# Fitting a minibinder to an EthD family reductase

An arginine juts from a helix of our target, a bacterial EthD family reductase, offering a charged tip on a long, greasy stem. Our binder is a helical protein of 80 residues.

Target: MATTVVLYDRPDDPEKFDEYYFRVHVPLAGRIPGLTRFVVSDGPVSTTGSTPYHLVAELAFDSAEAMRAGMSSPEGIAATEDVANFAQGVTILTFDERVIQRPTDQSRTE

Starting binder: NNKKKLIDLLWQLMIAIFKLLQAKDPEDIIEAIKDVLEIIARILKKSGGKLSKNTRRLIRFAMRVIRKKKKKLYKMLKQQ

Predicted complex (target, then binder):
Amino acid sequence: MATTVVLYDRPDDPEKFDEYYFRVHVPLAGRIPGLTRFVVSDGPVSTTGSTPYHLVAELAFDSAEAMRAGMSSPEGIAATEDVANFAQGVTILTFDERVIQRPTDQSRTE
Amino acid sequence: NNKKKLIDLLWQLMIAIFKLLQAKDPEDIIEAIKDVLEIIARILKKSGGKLSKNTRRLIRFAMRVIRKKKKKLYKMLKQQ
Repeated sequence: MATTVVLYDRPDDPEKFDEYYFRVHVPLAGRIPGLTRFVVSDGPVSTTGSTPYHLVAELAFDSAEAMRAGMSSPEGIAATEDVANFAQGVTILTFDERVIQRPTDQSRTE
Repeated sequence: NNKKKLIDLLWQLMIAIFKLLQAKDPEDIIEAIKDVLEIIARILKKSGGKLSKNTRRLIRFAMRVIRKKKKKLYKMLKQQ
């Protein structure tokens, strides 16, 4: 599995950011083929670092190949272009996922 | 295969565009522009000049970002 995390810097006008983001950007990004999970932070983002982030988005895919294919599709490019319409600063983190088996998970039976 | 390699190049171009959008200092802006242009050159070479509509769209976006950052760079250097 592969994930892209998008960290949006605090904008000058957070209400204007949110109105556009949820009305326009989220529907565009939701069309990206291969998305298995699309999550956005709910409420203020807390950090121990010095950078104030306004909103965090997570976009998950079944594989790194699926992620690259989805992001390079017409829908992925449209979502990428749209970031310039509302974001003042963006940090992107991409990584493959290693699933960690928890002790309680292996003891579960139904 | 050639399709998978082009997809990887388009992905690299997206990453480079975001690095350019984030670049603030003159040195970082210059390096990020260079990185974007190098990836575009690799795409052009691989395609033999026959670009898909989707690929042309991303390249046009990349060039718009470059133009904006070059204007900003010139203002910063001139004012110093």

All structures and binding changes here are computed predictions, not observations.

The binder's first helix lies along target Arg68, Met71 and Ile92, and its third covers target Pro74 to Ala84. Below, mutated residues are always the binder's, and the partners they touch are the target's. Each mutant is made from the running best and compared with it.

## Aspartate 8 to tyrosine, phenylalanine 18 to methionine

Problem: Asp8 forms a salt bridge with Arg68, and Phe18 packs against Thr80, Val83 and Ile92. Is this mutant worth synthesizing for tighter binding?

Solution: No, predicted binding is worse. Tyr8 leans on Arg68 but cannot pair with its charge, and Met18 reaches only Ile92. Either loss could be responsible.

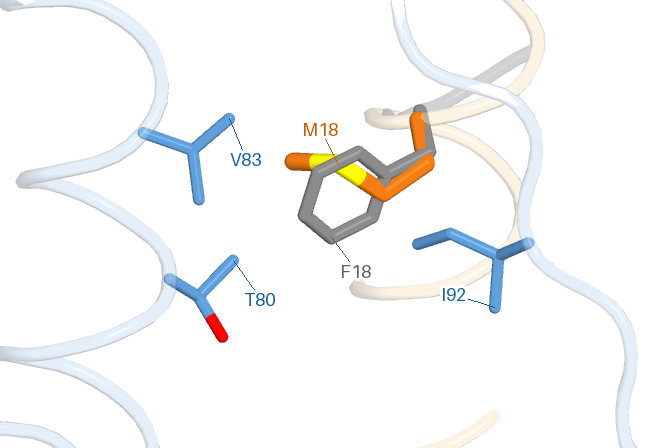
Phenylalanine 18 to methionine near Thr80, Val83 and Ile92, with the old side chain gray, the new orange and target residues blue. Each close-up shows one of several predicted models, with close polar atoms joined by dashes; the discussion ignores those that don't recur across predictions.

## Tryptophan 11 to phenylalanine, isoleucine 15 to leucine

Problem: Trp11 touches Met67, Arg68, Met71 and Thr94, while Ile15 has no steady partner. True or false: these mutations cost binding.

Solution: False; predicted binding improves, making this the running best. Phe11 keeps all but Thr94, Leu15 reaches Ile92, and binder Gln22 gains Gly89. The smaller ring and reshaped neighbor may together seat the helix better.

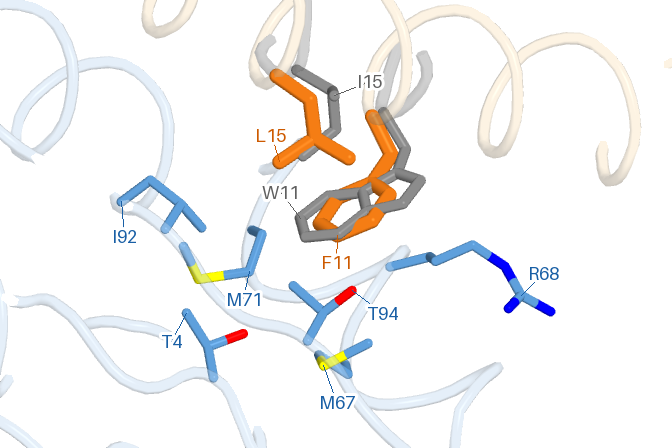
Tryptophan 11 to phenylalanine and isoleucine 15 to leucine, near Met67, Arg68, Met71 and Ile92.

## Lysine 4 to arginine, phenylalanine 18 to histidine, arginine 57 to tyrosine, leucine 58 to histidine

Problem: Lys4 pairs with Glu65, and Phe18 covers Thr80, Val83, Val90 and Ile92. Arg57 and Leu58 touch Ile77, with Arg57 also bridging to Glu81. Does binding go down?

Solution: Yes, sharply in the prediction. The binder docks differently: Arg4 moves to Glu81, His18 hydrogen-bonds to Asp96, and positions 57 and 58 lose contact. Polar replacements probably suit the original nonpolar patches poorly.

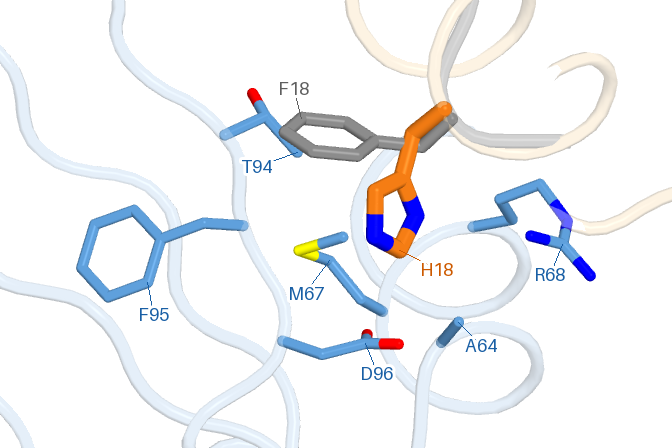
Phenylalanine 18 to histidine near Thr94, Phe95 and Asp96, with the old binder laid onto the new pose.

## Leucine 21 to histidine, leucine 37 to asparagine, lysine 50 to asparagine, asparagine 54 to aspartate

Problem: Only Asn54 has steady partners, Pro74 and the Ser72 backbone. Our budget covers only improvements. Does this qualify?

Solution: It doesn't; predicted binding is about flat. His21 adds hydrogen bonds to the Ala87 and Gln88 backbone, while Asp54 loses the one to Ser72. Gain and loss may cancel.

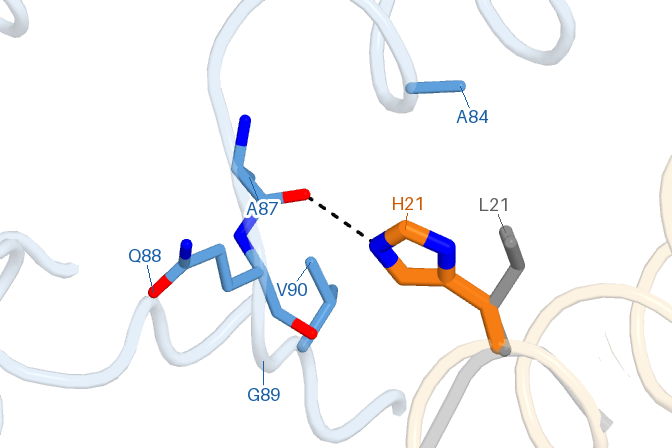
Leucine 21 to histidine beside Ala84, Ala87 and Gln88.

## Lysine 4 to leucine, isoleucine 7 to leucine, phenylalanine 11 to tyrosine, arginine 57 to lysine

Problem: Lys4 pairs with Glu65, Ile7 and Phe11 flank Arg68, and Arg57 spans Ile77, Ala78 and Glu81. Does this mutant undermine the running best?

Solution: Yes, badly, by prediction. Leu4 loses Glu65, Leu7 shifts to Ser72, Tyr11 drops Met67, and Lys57 drops Ala78. Binder Leu15 also leaves Ile92, suggesting that the first helix is unseated.

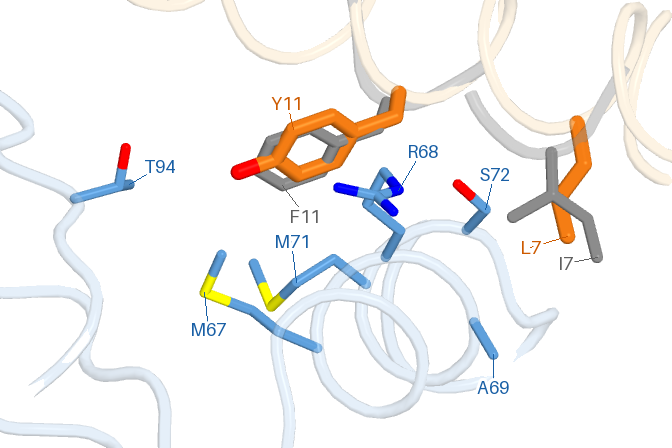
Phenylalanine 11 to tyrosine and isoleucine 7 to leucine, near Met67, Arg68, Met71 and Ser72.

## Leucine 10 to arginine, methionine 14 to leucine, glutamine 22 to leucine, arginine 57 to lysine

Problem: Leu10 touches Ser72, Met14 touches Met71 and Thr80, Gln22 hydrogen-bonds to the Val90 backbone, and Arg57 bridges to Glu81. Stronger or weaker?

Solution: Much weaker, as modelled. Leu14 keeps its partners, but Arg10 only grazes Ser72, Leu22 cannot make the hydrogen bond, and Lys57 loses Glu81. Losses on both helices probably add up.

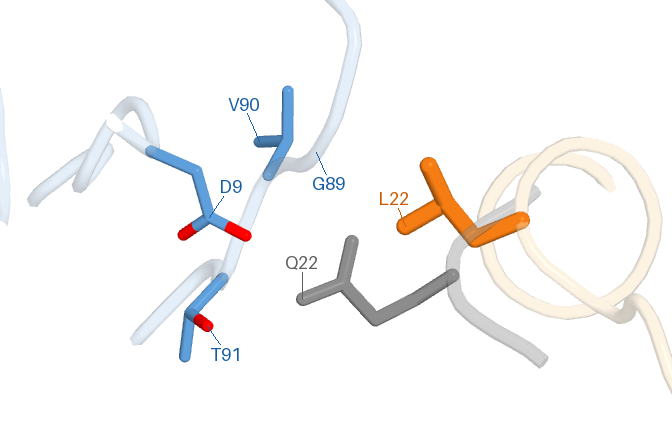
Glutamine 22 to leucine beside Gly89 and Val90.

## Isoleucine 7 to leucine, phenylalanine 11 to tyrosine, phenylalanine 61 to tyrosine, arginine 64 to histidine

Problem: Ile7 rests on Arg68, and Phe11 on Met67, Arg68 and Met71. Phe61 covers Thr80, Glu81 and Ala84, while Arg64 brushes Glu81. Is this one worth making?

Solution: No, it is expected to bind worse. Leu7 leaves Arg68, Tyr11 loses Met67, Tyr61 loses Ala84, and His64 has no partner. The added hydroxyls may be unwelcome against nonpolar side chains.

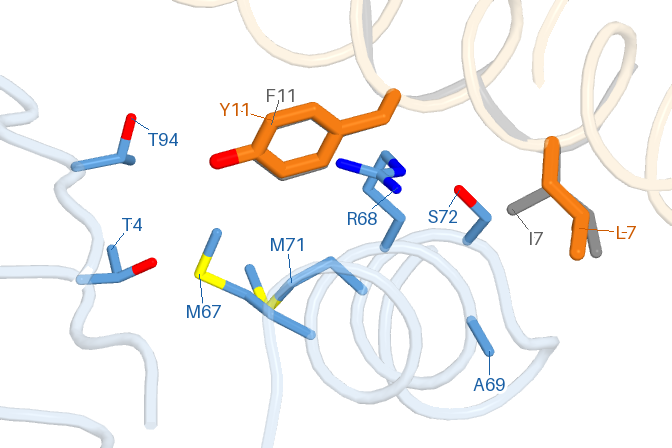
Phenylalanine 11 to tyrosine and isoleucine 7 to leucine, with Met67, Arg68, Met71 and Ser72.

## Isoleucine 7 to valine, aspartate 8 to glutamate, leucine 15 to valine, lysine 24 to tyrosine

Problem: Ile7 and Asp8 hold Arg68, Leu15 meets Ile92, and Lys24 skims Gln88. True or false: binding suffers.

Solution: True, with a large predicted loss. Val7 and Glu8 still touch Arg68, but the salt bridge disappears, and Val15 and Tyr24 lack steady contacts. Length seems to matter even when chemistry is conserved.

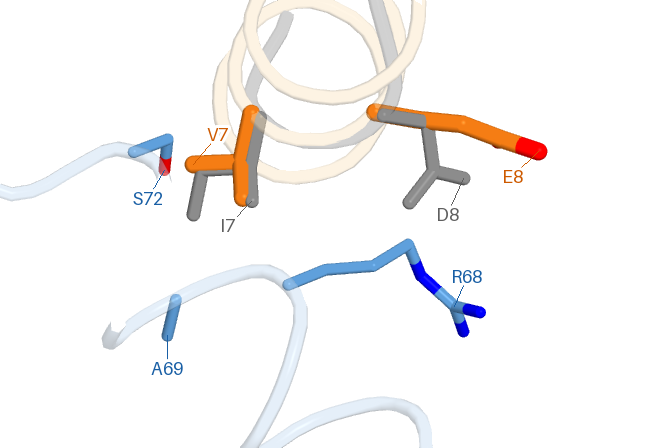
Isoleucine 7 to valine and aspartate 8 to glutamate beside Arg68.

## Leucine 10 to methionine, methionine 14 to serine, glutamine 22 to lysine, lysine 70 to glutamate

Problem: Leu10 touches Ser72, Met14 touches Met71 and Thr80, and Gln22 meets Gly89 and Val90. Lys70 has no partner. Does binding drop?

Solution: No, predicted binding rises, and all four mutations enter the running best. Lys22 forms a salt bridge with target Asp9, Met10 keeps Ser72, and binder Ile7 gains a backbone hydrogen bond to Ser72. Ser14 hardly touches Thr80, but its small size may let the helix settle. No mutation can be credited alone.

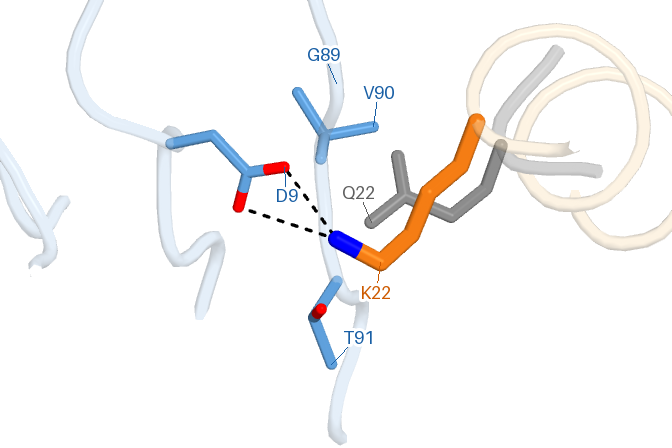
Glutamine 22 to lysine near Asp9 and Gly89.

## Methionine 10 to glycine, leucine 21 to phenylalanine, lysine 22 to arginine, asparagine 54 to serine

Problem: Met10 and Asn54 engage Ser72, Leu21 grazes Ala84 and Gln88, and Lys22 pairs with Asp9. Does this earn a place in our budget?

Solution: It doesn't; computed binding falls. Phe21 spreads over Ala84 and Ala87 through Val90, but Arg22 trades Asp9 for Thr91, and Gly10 and Ser54 largely release Ser72. The extra packing apparently cannot compensate.

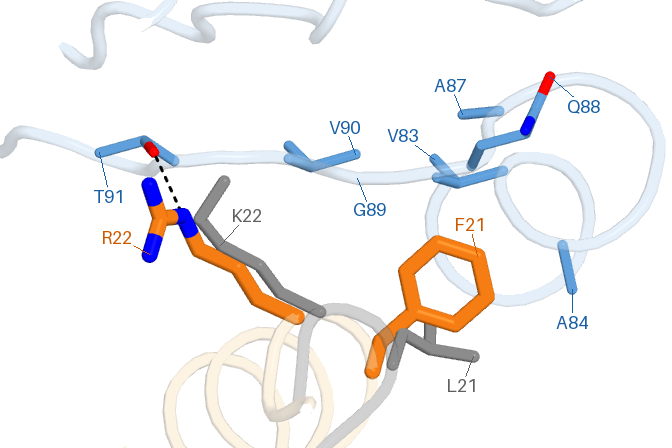
Leucine 21 to phenylalanine and lysine 22 to arginine, near Ala84, Gln88, Val90 and Thr91.

## Aspartate 8 to asparagine, methionine 63 to arginine

Problem: Asp8 bridges to Arg68, and Met63 has no steady contact. Does this mutant erode what the running best does well?

Solution: Yes, predicted binding declines. The pose changes, with Asn8 hydrogen-bonding to Thr80. Asparagine has aspartate's shape without its charge, so that charge may help position the binder.

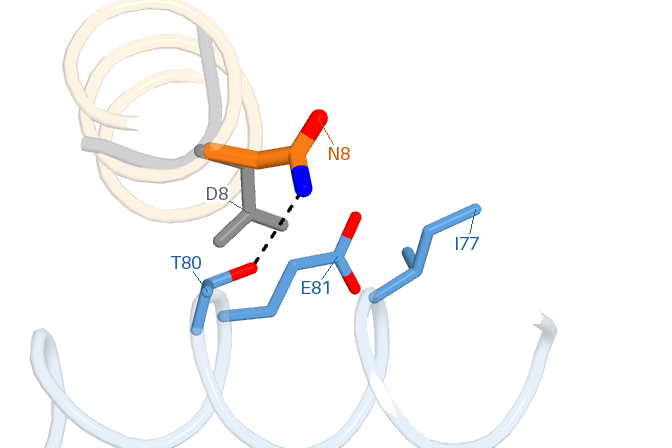
Aspartate 8 to asparagine near Thr80, with the old binder laid onto the new pose.

## Aspartate 8 to asparagine, valine 36 to threonine

Problem: Asp8 pairs with Arg68, while Val36 has no target partner. Stronger or weaker?

Solution: Far weaker, the model says. Asn8 again meets Thr80 in an altered pose, which points to the shared mutation. The contacts do not explain the larger drop.

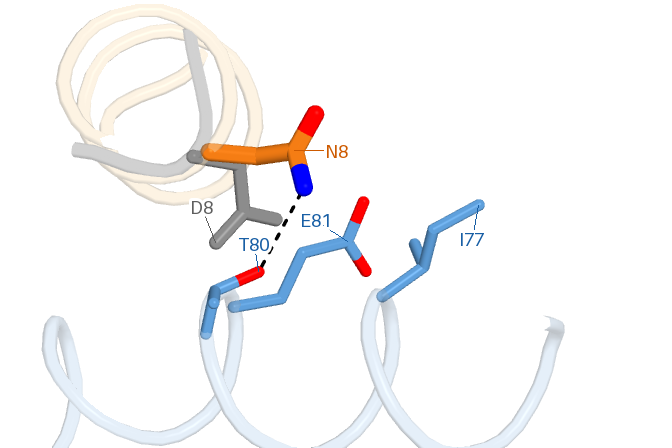
Aspartate 8 to asparagine near Ile77, Thr80 and Glu81, with the old binder laid onto the new pose.

## Phenylalanine 11 to tyrosine, leucine 58 to lysine

Problem: Phe11 sits against Met67, Arg68 and Met71, and Leu58 against Ile77. Should we synthesize this mutant?

Solution: No, predicted binding is far worse, and the binder cannot be placed reliably. Both mutations bring polar groups to greasy contacts, a plausible cause.

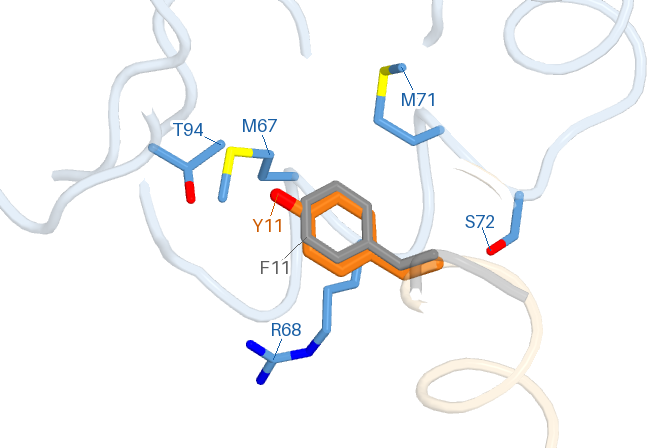
Phenylalanine 11 to tyrosine near Met67, Arg68 and Met71.

## Phenylalanine 18 to leucine, asparagine 54 to leucine, leucine 58 to glutamate, phenylalanine 61 to tyrosine

Problem: Phe18 covers the Val83 and Ile92 patch, Asn54 bonds to Ser72, Leu58 touches Ile77, and Phe61 reaches Ala84. True or false: binding is lost.

Solution: True; the predicted loss is large, and the docking is too uncertain to read contacts. Shrinking one hydrophobic anchor and charging another may both contribute.

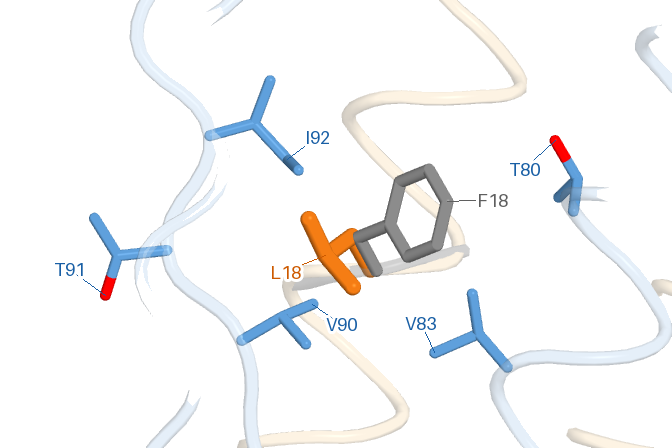
Phenylalanine 18 to leucine near Val83, Val90 and Ile92, with the mutant laid onto the earlier pose.

## Asparagine 2 to phenylalanine, serine 52 to asparagine

Problem: Neither residue steadily touches the target. Does binding go down?

Solution: No, it stays about level in the prediction. The replacements make no steady contact either, which probably explains it.

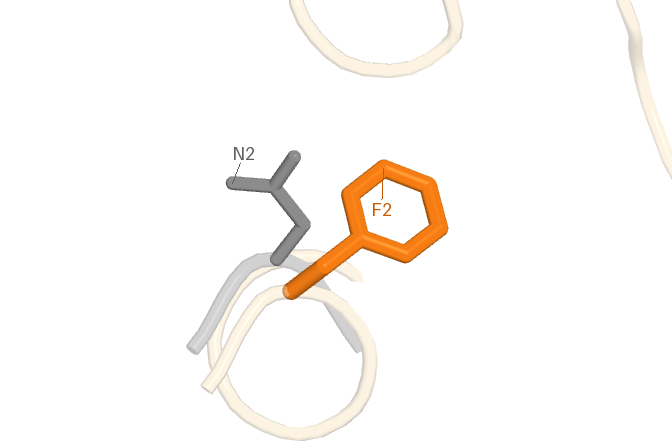
Asparagine 2 to phenylalanine, with no target residue close enough to draw.

## Lysine 4 to valine, leucine 15 to isoleucine, phenylalanine 18 to methionine, phenylalanine 61 to leucine

Problem: Lys4 brushes Glu65, Leu15 meets Ile92, and both phenylalanines touch Thr80. Does this qualify as an improvement?

Solution: It doesn't; predicted binding falls steeply. Val4 makes no contact and Ile15 keeps Ile92, while Met18 loses Thr80 and Leu61 loses Ala84. Flat rings probably cover this surface better.

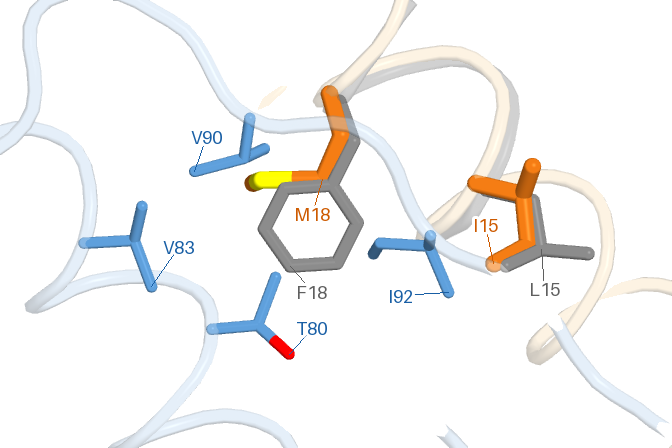
Phenylalanine 18 to methionine and leucine 15 to isoleucine, near Thr80, Val83, Val90 and Ile92.

## What this target wants

The overall best carries Met10, Phe11, Ser14, Leu15, Lys22 and Glu70. It has a confidently modelled interface and is predicted to bind far better than the start.

Final binder: NNKKKLIDLMFQLSLAIFKLLKAKDPEDIIEAIKDVLEIIARILKKSGGKLSKNTRRLIRFAMRVIRKKEKKLYKMLKQQ

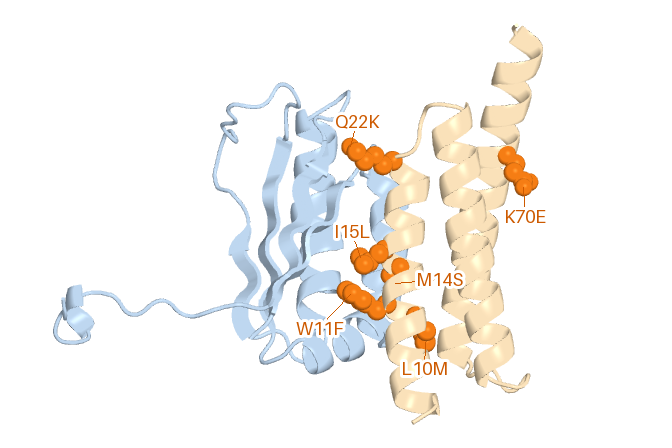
The final complex, with the target pale blue, the binder pale orange and mutated side chains as orange spheres.

Around target Arg68, the predictions favor binder Asp8 for the charge, with Ile7 and Phe11 along the stem. They favor nonpolar Phe18 and Leu15 over target Ile92, Leu58 on Ile77, and Phe61 across Thr80 to Ala84. At the edges, binder Lys22 pairs with target Asp9, Arg57 pairs with Glu81, and Met10 and Asn54 hold Ser72.

Most of this evidence comes from combined mutations. With that caution, the predictions argue against replacing binder Asp8, adding hydroxyls to Phe11 or Phe61, giving up the ring of Phe18, or making position 58 polar.